The target is the ferredoxin subunit of a biphenyl dioxygenase system from Pseudomonadota.

Target sequence: MSDWVDVAAIGDFPAGAVRSVEVDGAQVAVFNVDGTCYAIEDICPHDGGILTGGVVEGDVVVCPRHGARFCIRTGKVLAPPAYEDVVAFPVRIEAGVVQVRDDRWD

Starting minibinder: MDRRAFLRWAYRYLRRALGGEDYFIREAERIVYSEEPDYREAWIVFNYLMYKFKKATEGSPDFEYNLALMKWAKRVIKEIAEQ

In silico complex, binder last:
Amino acid sequence: MSDWVDVAAIGDFPAGAVRSVEVDGAQVAVFNVDGTCYAIEDICPHDGGILTGGVVEGDVVVCPRHGARFCIRTGKVLAPPAYEDVVAFPVRIEAGVVQVRDDRWD
Amino acid sequence: MDRRAFLRWAYRYLRRALGGEDYFIREAERIVYSEEPDYREAWIVFNYLMYKFKKATEGSPDFEYNLALMKWAKRVIKEIAEQ
């Protein structure tokens, strides 16, 4: 079971903040959407585009390479040219620190 | 074990299962047949592919075997990347 990885102190990660972290080989994008933090894979399955470099429109992130869209809250693909969801990862706030964990291999 | 040989085996195994059209399968091919592979890059790409394979085999009669195989391969590839 992998450990929780620190992302940021909550005071340094306000609404609209985005950060990329590596969690045991997983590339993870962490977003604060209106006060709630979510985490998804940072790599677009169509073209390898880095999602934290893309435009965020509400709770949707747009891949910067070819414009595939993903729901930040769930990882669900919303628009081509990607046709696969990205993984959503658990996020928590522990002692004032936003943390993420790779639970794929539990 | 020879790092390159292991990665090439892992690549061929995953390519057989996931198909050659997958973006990350093509990236794995580039890495493992490079003259000087970037083993940290390999770890990232194979980390993605091994989980994709795990998901693809869920519910199959050989899932437990494939899960154990991927957990073992993941540990080996992580060790290769950390050298």

All structures and binding outcomes here are computed, and none has been tested by experiment.

The first trial mutates binder lysine 74 to glutamate, and the result is a loss of predicted binding relative to the parent, the best design so far. Lys74, on helix 4, forms a salt bridge with target Asp24 and lies against target Trp105. Glu74 holds neither contact, and binder Met70 also leaves Trp105. The likely cause is a negative charge where Asp24 had a positive partner.

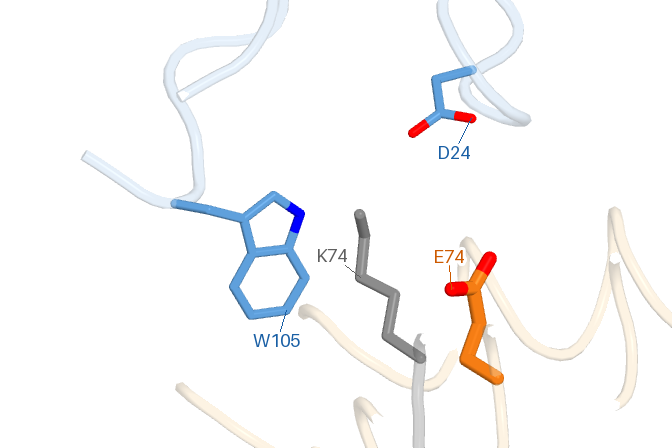
Lysine 74 to glutamate near target Asp24 and Trp105, with the old side chain gray, the new one orange and target residues blue. Dashes in these pictures mark polar contacts in a single prediction; some don't hold up in repeat predictions, and the text doesn't count them.

With binder isoleucine 44 changed to glutamate, modelled binding is inferior to the parent's. Ile44, on helix 3, rests against target Gln27. Glutamate gives up that contact and sits close to target Glu22, so repulsion probably adds to the lost packing.

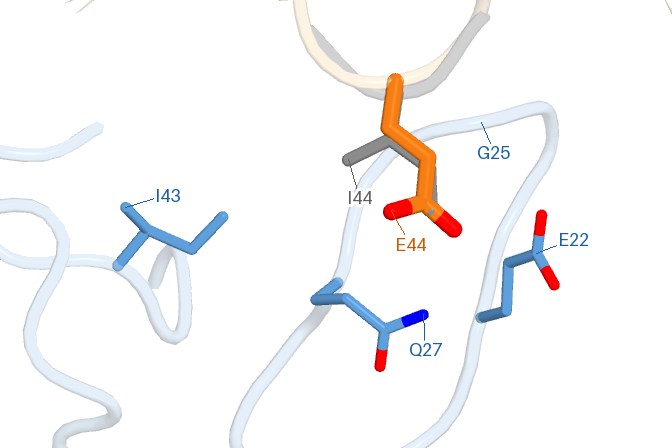
Isoleucine 44 to glutamate, with target Glu22, Gly25, Gln27 and Ile43.

After binder methionine 70 is changed to valine, predicted binding improves, and this variant becomes the parent. Both side chains meet target Trp105 from helix 4. Elsewhere, binder Tyr23 gains contact with target Pro45, while binder Tyr48 reaches target Ile43 and hydrogen-bonds to the Gln27 backbone. The shorter, less flexible valine may let the whole binder settle more closely.

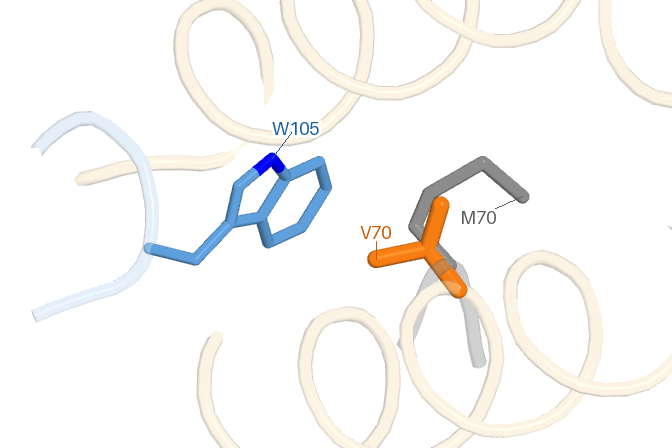
Methionine 70 to valine, with target Trp105.

Mutating binder tryptophan 43 to arginine, lysine 74 to alanine and lysine 78 to glutamate together lowers predicted affinity sharply. Arg43 keeps the tryptophan's contacts with target Asp24 and Gly25 and adds a hydrogen bond to the Asp24 backbone. Ala74 still touches target Trp105, but neither it nor Glu78 can keep the lysines' salt bridges to Asp24. Binder Asn47 also shifts its backbone hydrogen bond from Asp24 to Gly25. Lost charge pairing is a plausible cause, though no mutation is isolated.

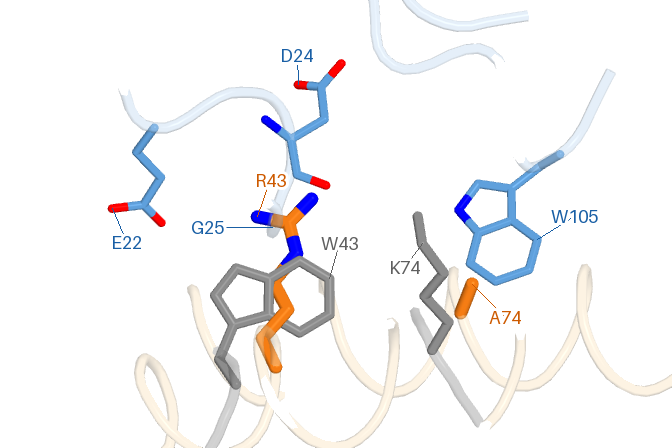
Tryptophan 43 to arginine and lysine 74 to alanine, with target Glu22, Asp24, Gly25 and Trp105.

For binder tyrosine 23 to histidine, computed affinity declines from the parent's. Tyr23, on helix 2, lies along the target loop formed by Pro45, His46, Asp47 and Gly48. Histidine hydrogen-bonds to the Asp47 backbone but leaves the rest of that stretch, and binder Tyr48 loses target Gln27 and Ile43. Broad ring contact appears to be worth more here than the new hydrogen bond.

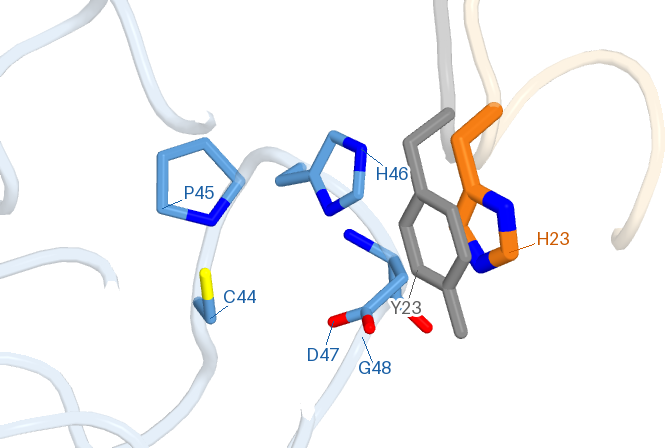
Tyrosine 23 to histidine, with target Cys44, Pro45, His46, Asp47 and Gly48.

The variant with binder isoleucine 44 changed to leucine is predicted to perform far worse than the parent. Leucine meets target Glu22 and Gly25 in place of Gln27. Binder Tyr48 also loses Gln27 and Ile43, and binder Tyr23 loses Pro45. Leucine and isoleucine are the same size, so branching seems to matter. Like glutamate, leucine fails to hold Gln27.

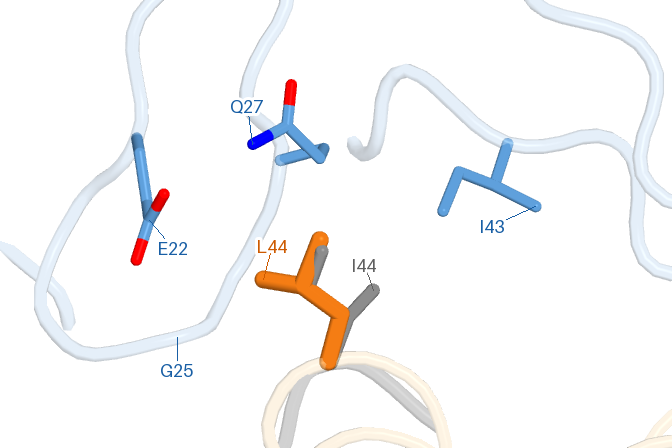
Isoleucine 44 to leucine, with target Glu22, Gly25, Gln27 and Ile43.

The next trial combines binder tyrosine 23 to lysine, asparagine 47 to glycine and lysine 78 to arginine, and the result is a large loss of predicted binding. The variant cannot be placed reliably on the target, so its contacts are unknown. It lacks the ring that covers target Pro45 to Gly48. It also lacks Asn47, on helix 3, which hydrogen-bonds to target Arg104 and the Asp24 backbone. Arg78 at least keeps the charge that pairs with Asp24, but the individual effects cannot be separated.

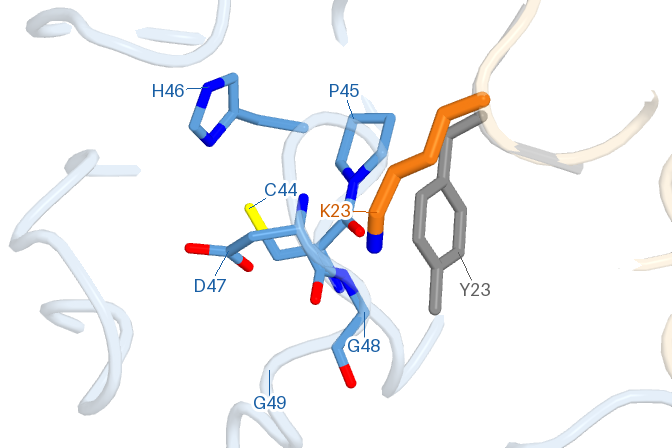
Tyrosine 23 to lysine, laid onto the parent's pose, with target Cys44, Pro45, His46, Asp47, Gly48 and Gly49.

With binder aspartate 22 changed to glycine, asparagine 47 to lysine and valine 70 to isoleucine, modelled binding is far inferior to the parent's. Gly22 removes a loop charge near target Glu84, and Ile70 still meets target Trp105. Lys47 forms salt bridges with target Asp24 and Asp102, but puts a positive charge beside Arg104, formerly a hydrogen-bond partner. Binder Trp43 loses Asp24 and Gly25, and binder Ile44 moves from Gln27 to Gly25. The long lysine may be displacing helix 3, though the other mutations could contribute.

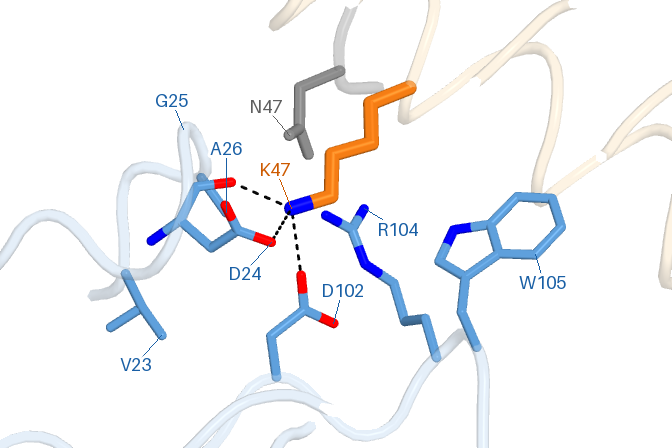
Asparagine 47 to lysine, with target Val23, Asp24, Gly25, Ala26, Asp102, Arg104 and Trp105.

After binder leucine 67 is changed to proline, predicted binding deteriorates. Leu67 only grazes target Trp105, and proline makes no lasting contact. Binder Met50 also loses Trp105, and binder Lys54 loses a hydrogen bond to the target Arg104 backbone. Since the leucine contributes little directly, proline probably acts by distorting helix 4 and shifting its neighbours.

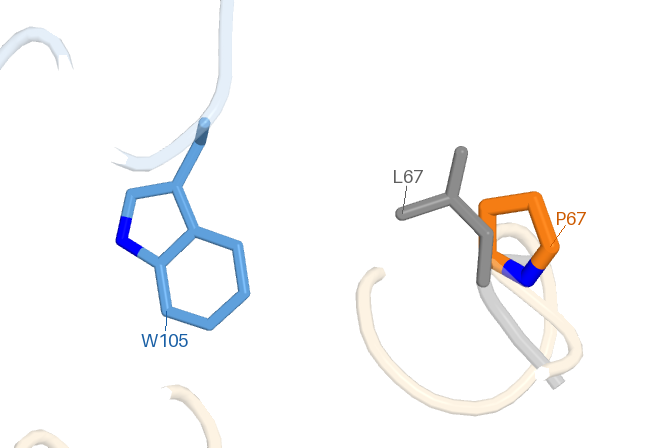
Leucine 67 to proline, with target Trp105.

Mutating binder tyrosine 48 to proline, methionine 50 to leucine and lysine 54 to arginine, all on helix 3, raises predicted affinity. All are carried into the new parent. Tyr48 hydrogen-bonds to the target Gln27 backbone and contacts Glu41 and Ile43, whereas Pro48 only brushes Glu41 and Arg104. Leu50 keeps the methionine's contact with target Trp105. Arg54, like the lysine, lies against Trp105 and hydrogen-bonds to the Arg104 backbone. These contacts do not explain the gain, and no single mutation can take the credit.

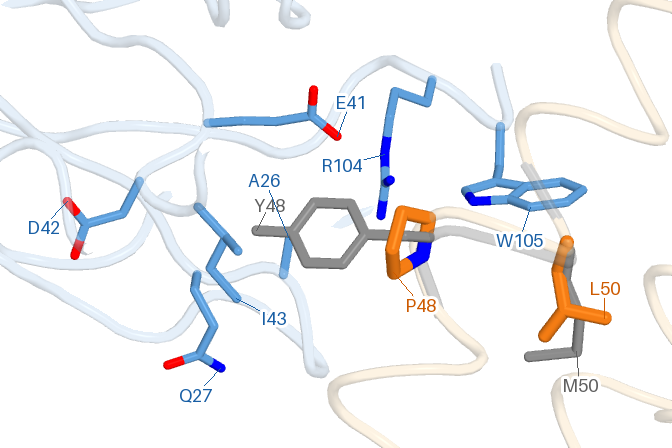
Tyrosine 48 to proline and methionine 50 to leucine, with target Ala26, Gln27, Glu41, Asp42, Ile43, Arg104 and Trp105.

For binder asparagine 47 to tyrosine, computed affinity falls far below the parent's. Asn47 sits against target Gly25 and Ala26, linking the Asp24 backbone to Arg104 through hydrogen bonds. Tyrosine bonds to Asp24, Asp102 and Trp105 but drops Arg104. Binder Phe24 also loses target Pro45, and binder Tyr51 loses target Val87. The bulky ring seems to make its contacts at the expense of the fit elsewhere.

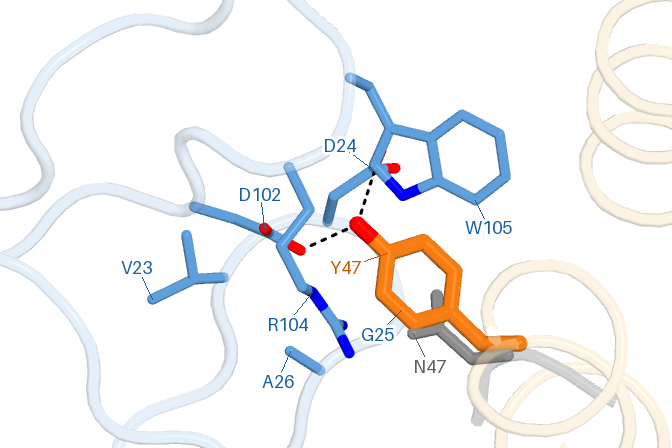
Asparagine 47 to tyrosine, with target Val23, Asp24, Gly25, Ala26, Asp102, Arg104 and Trp105.

The variant with binder phenylalanine 24 changed to methionine is predicted to perform worse than the parent. Phe24, on helix 2, covers target Ile43 and Pro45, while methionine reaches only Ile43. A flat aromatic ring probably spans this nonpolar patch better than a flexible chain.

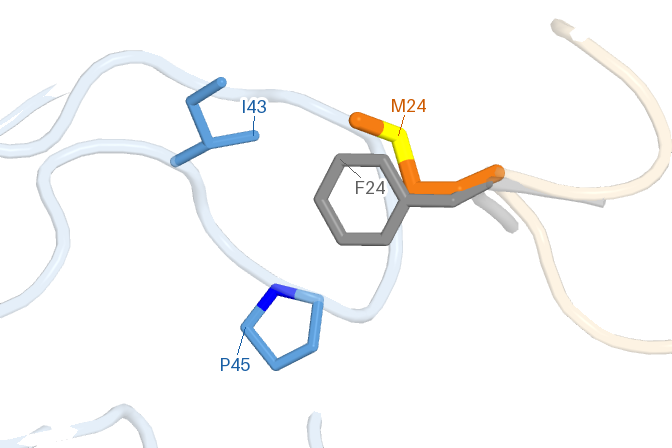
Phenylalanine 24 to methionine, with target Ile43 and Pro45.

Binder asparagine 47 to lysine is next examined alone, and the result is a large loss of predicted binding, with no dependable placement on the target. This mutation is therefore damaging by itself, at least in this parent. Together with the tyrosine result, it suggests that the site between target Asp24 and Arg104 suits a compact, neutral side chain that can hydrogen-bond to both.

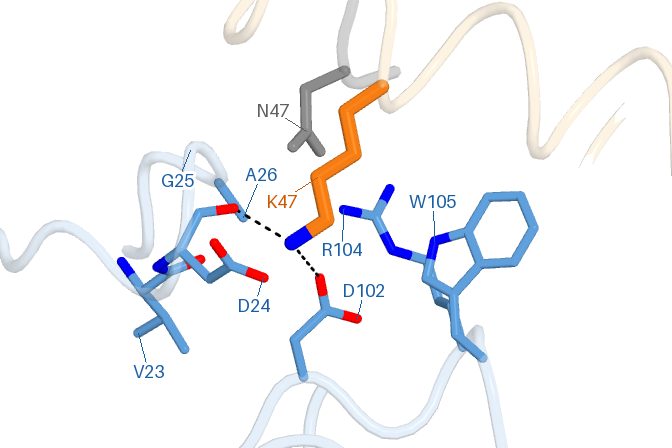
Asparagine 47 to lysine, with target Val23, Asp24, Gly25, Ala26, Asp102, Arg104 and Trp105.

With binder tyrosine 23 changed to phenylalanine, modelled binding is about the same as the parent's, and tyrosine is retained. Phenylalanine keeps the contacts with target His46, Asp47 and Gly48 and also touches Pro45. The hydroxyl appears dispensable. Given the histidine result, what seems to count is a six-membered, largely nonpolar ring.

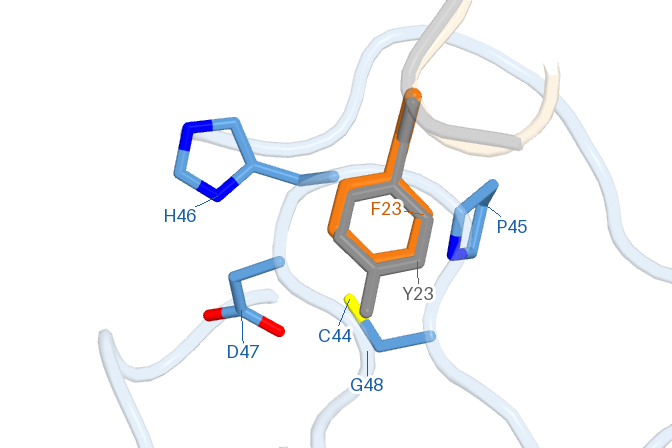
Tyrosine 23 to phenylalanine, with target Cys44, Pro45, His46, Asp47 and Gly48.

After binder phenylalanine 24 is changed to methionine, tyrosine 51 to asparagine and lysine 71 to glutamate, predicted binding deteriorates sharply, and the model finds no convincing complex. In the parent, Tyr51 on helix 3 lies against target Val87 and Arg104, and Lys71 on helix 4 lies against Trp105. Met24 alone costs less, so losing the tyrosine ring, adding acid near an acidic surface, or both probably deepens the loss.

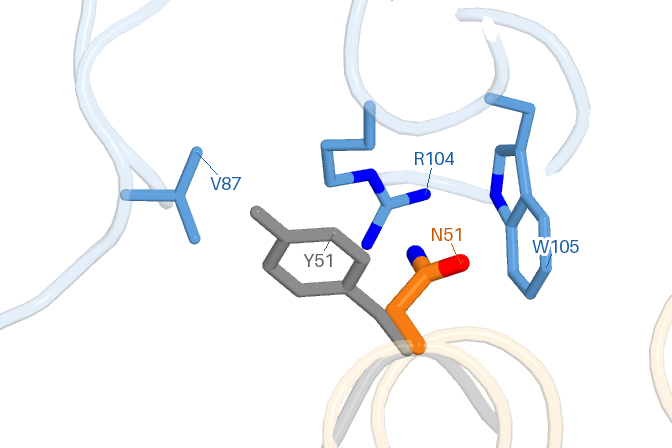
Tyrosine 51 to asparagine, laid onto the parent's pose, with target Val87, Arg104 and Trp105.

Mutating binder arginine 54 to aspartate lowers predicted affinity greatly and leaves the binder's position uncertain. Arginine, like the earlier lysine, is long enough to lie along target Trp105 and donate a hydrogen bond to the Arg104 backbone. Aspartate is short and cannot donate that bond, and its charge may be repelled by nearby target Asp106.

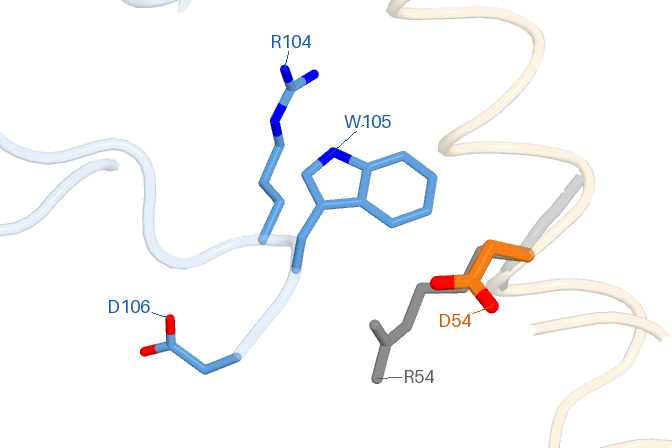
Arginine 54 to aspartate, laid onto the parent's pose, with target Arg104, Trp105 and Asp106.

For binder proline 48 to alanine, computed affinity declines from the parent's. Proline's light contacts with target Glu41 and Arg104 disappear. Binder Phe24 loses target Pro45, and binder Leu50 and Lys71 lose Trp105. These distant effects suggest that proline shapes helix 3 in a way that positions other residues, although it has not been compared with tyrosine in isolation.

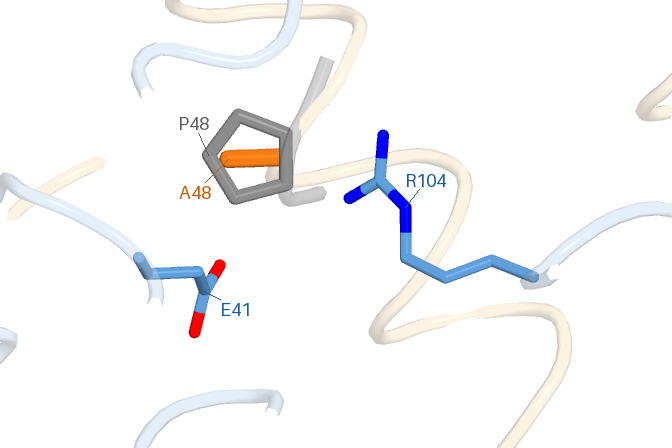
Proline 48 to alanine, with target Glu41 and Arg104.

The variant with binder tryptophan 43 changed to histidine is predicted to perform worse than the parent. Trp43, on helix 3, covers target Asp24 and Gly25, while histidine reaches only Gly25. Binder Asn47 loses its hydrogen bond to the Asp24 backbone, and a new one from binder Lys71 to the Trp105 backbone evidently does not compensate. The larger ring may help hold the Asp24 loop against Asn47.

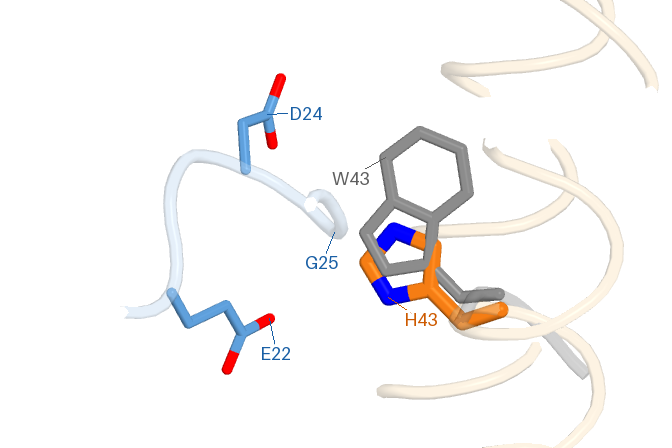
Tryptophan 43 to histidine, with target Glu22, Asp24 and Gly25.

The best design overall carries tyrosine 48 to proline, methionine 50 to leucine, lysine 54 to arginine and methionine 70 to valine. It is predicted to bind better than the starting design, with a confidently modelled interface.

Final sequence: MDRRAFLRWAYRYLRRALGGEDYFIREAERIVYSEEPDYREAWIVFNPLLYKFRKATEGSPDFEYNLALVKWAKRVIKEIAEQ

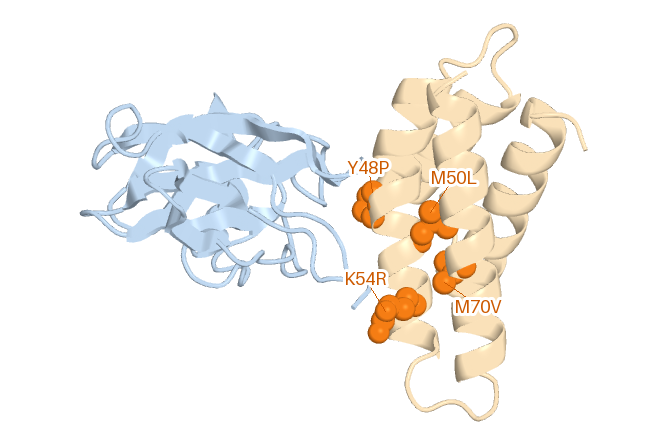
The final complex, with the target pale blue, the binder pale orange and side chains that differ from the start as orange spheres.

Against this target, the predictions favor a binder that grips the Asp24 loop and the Arg104 and Trp105 segment together. Binder Asn47 links the two, and larger replacements fare very poorly even when they add polar contacts. Around it, the favored binder residues are the broad ring of Trp43, the β-branched Ile44 against target Gln27, and Pro48 over alanine. Target Trp105 is best surrounded by binder Leu50, Val70 and the long basic side chains at positions 54, 71 and 74. On helix 2, the predictions favor tyrosine or phenylalanine at 23 and phenylalanine at 24 to cover the target loop from Ile43 to Gly48.

Positive charge suits this acidic surface where it has a partner, as binder Lys74 and Lys78 do in target Asp24. Binder Arg40 and Lys52 also pair with target Glu22 and Glu84 but are untested, and Tyr51 and the lysines at 71 and 78 are changed only in combination. The predictions argue against acidic residues at binder positions 44, 54 and 74, leucine at 44, lysine or tyrosine at 47, proline at 67, and histidine or methionine in place of the interface's large aromatic rings.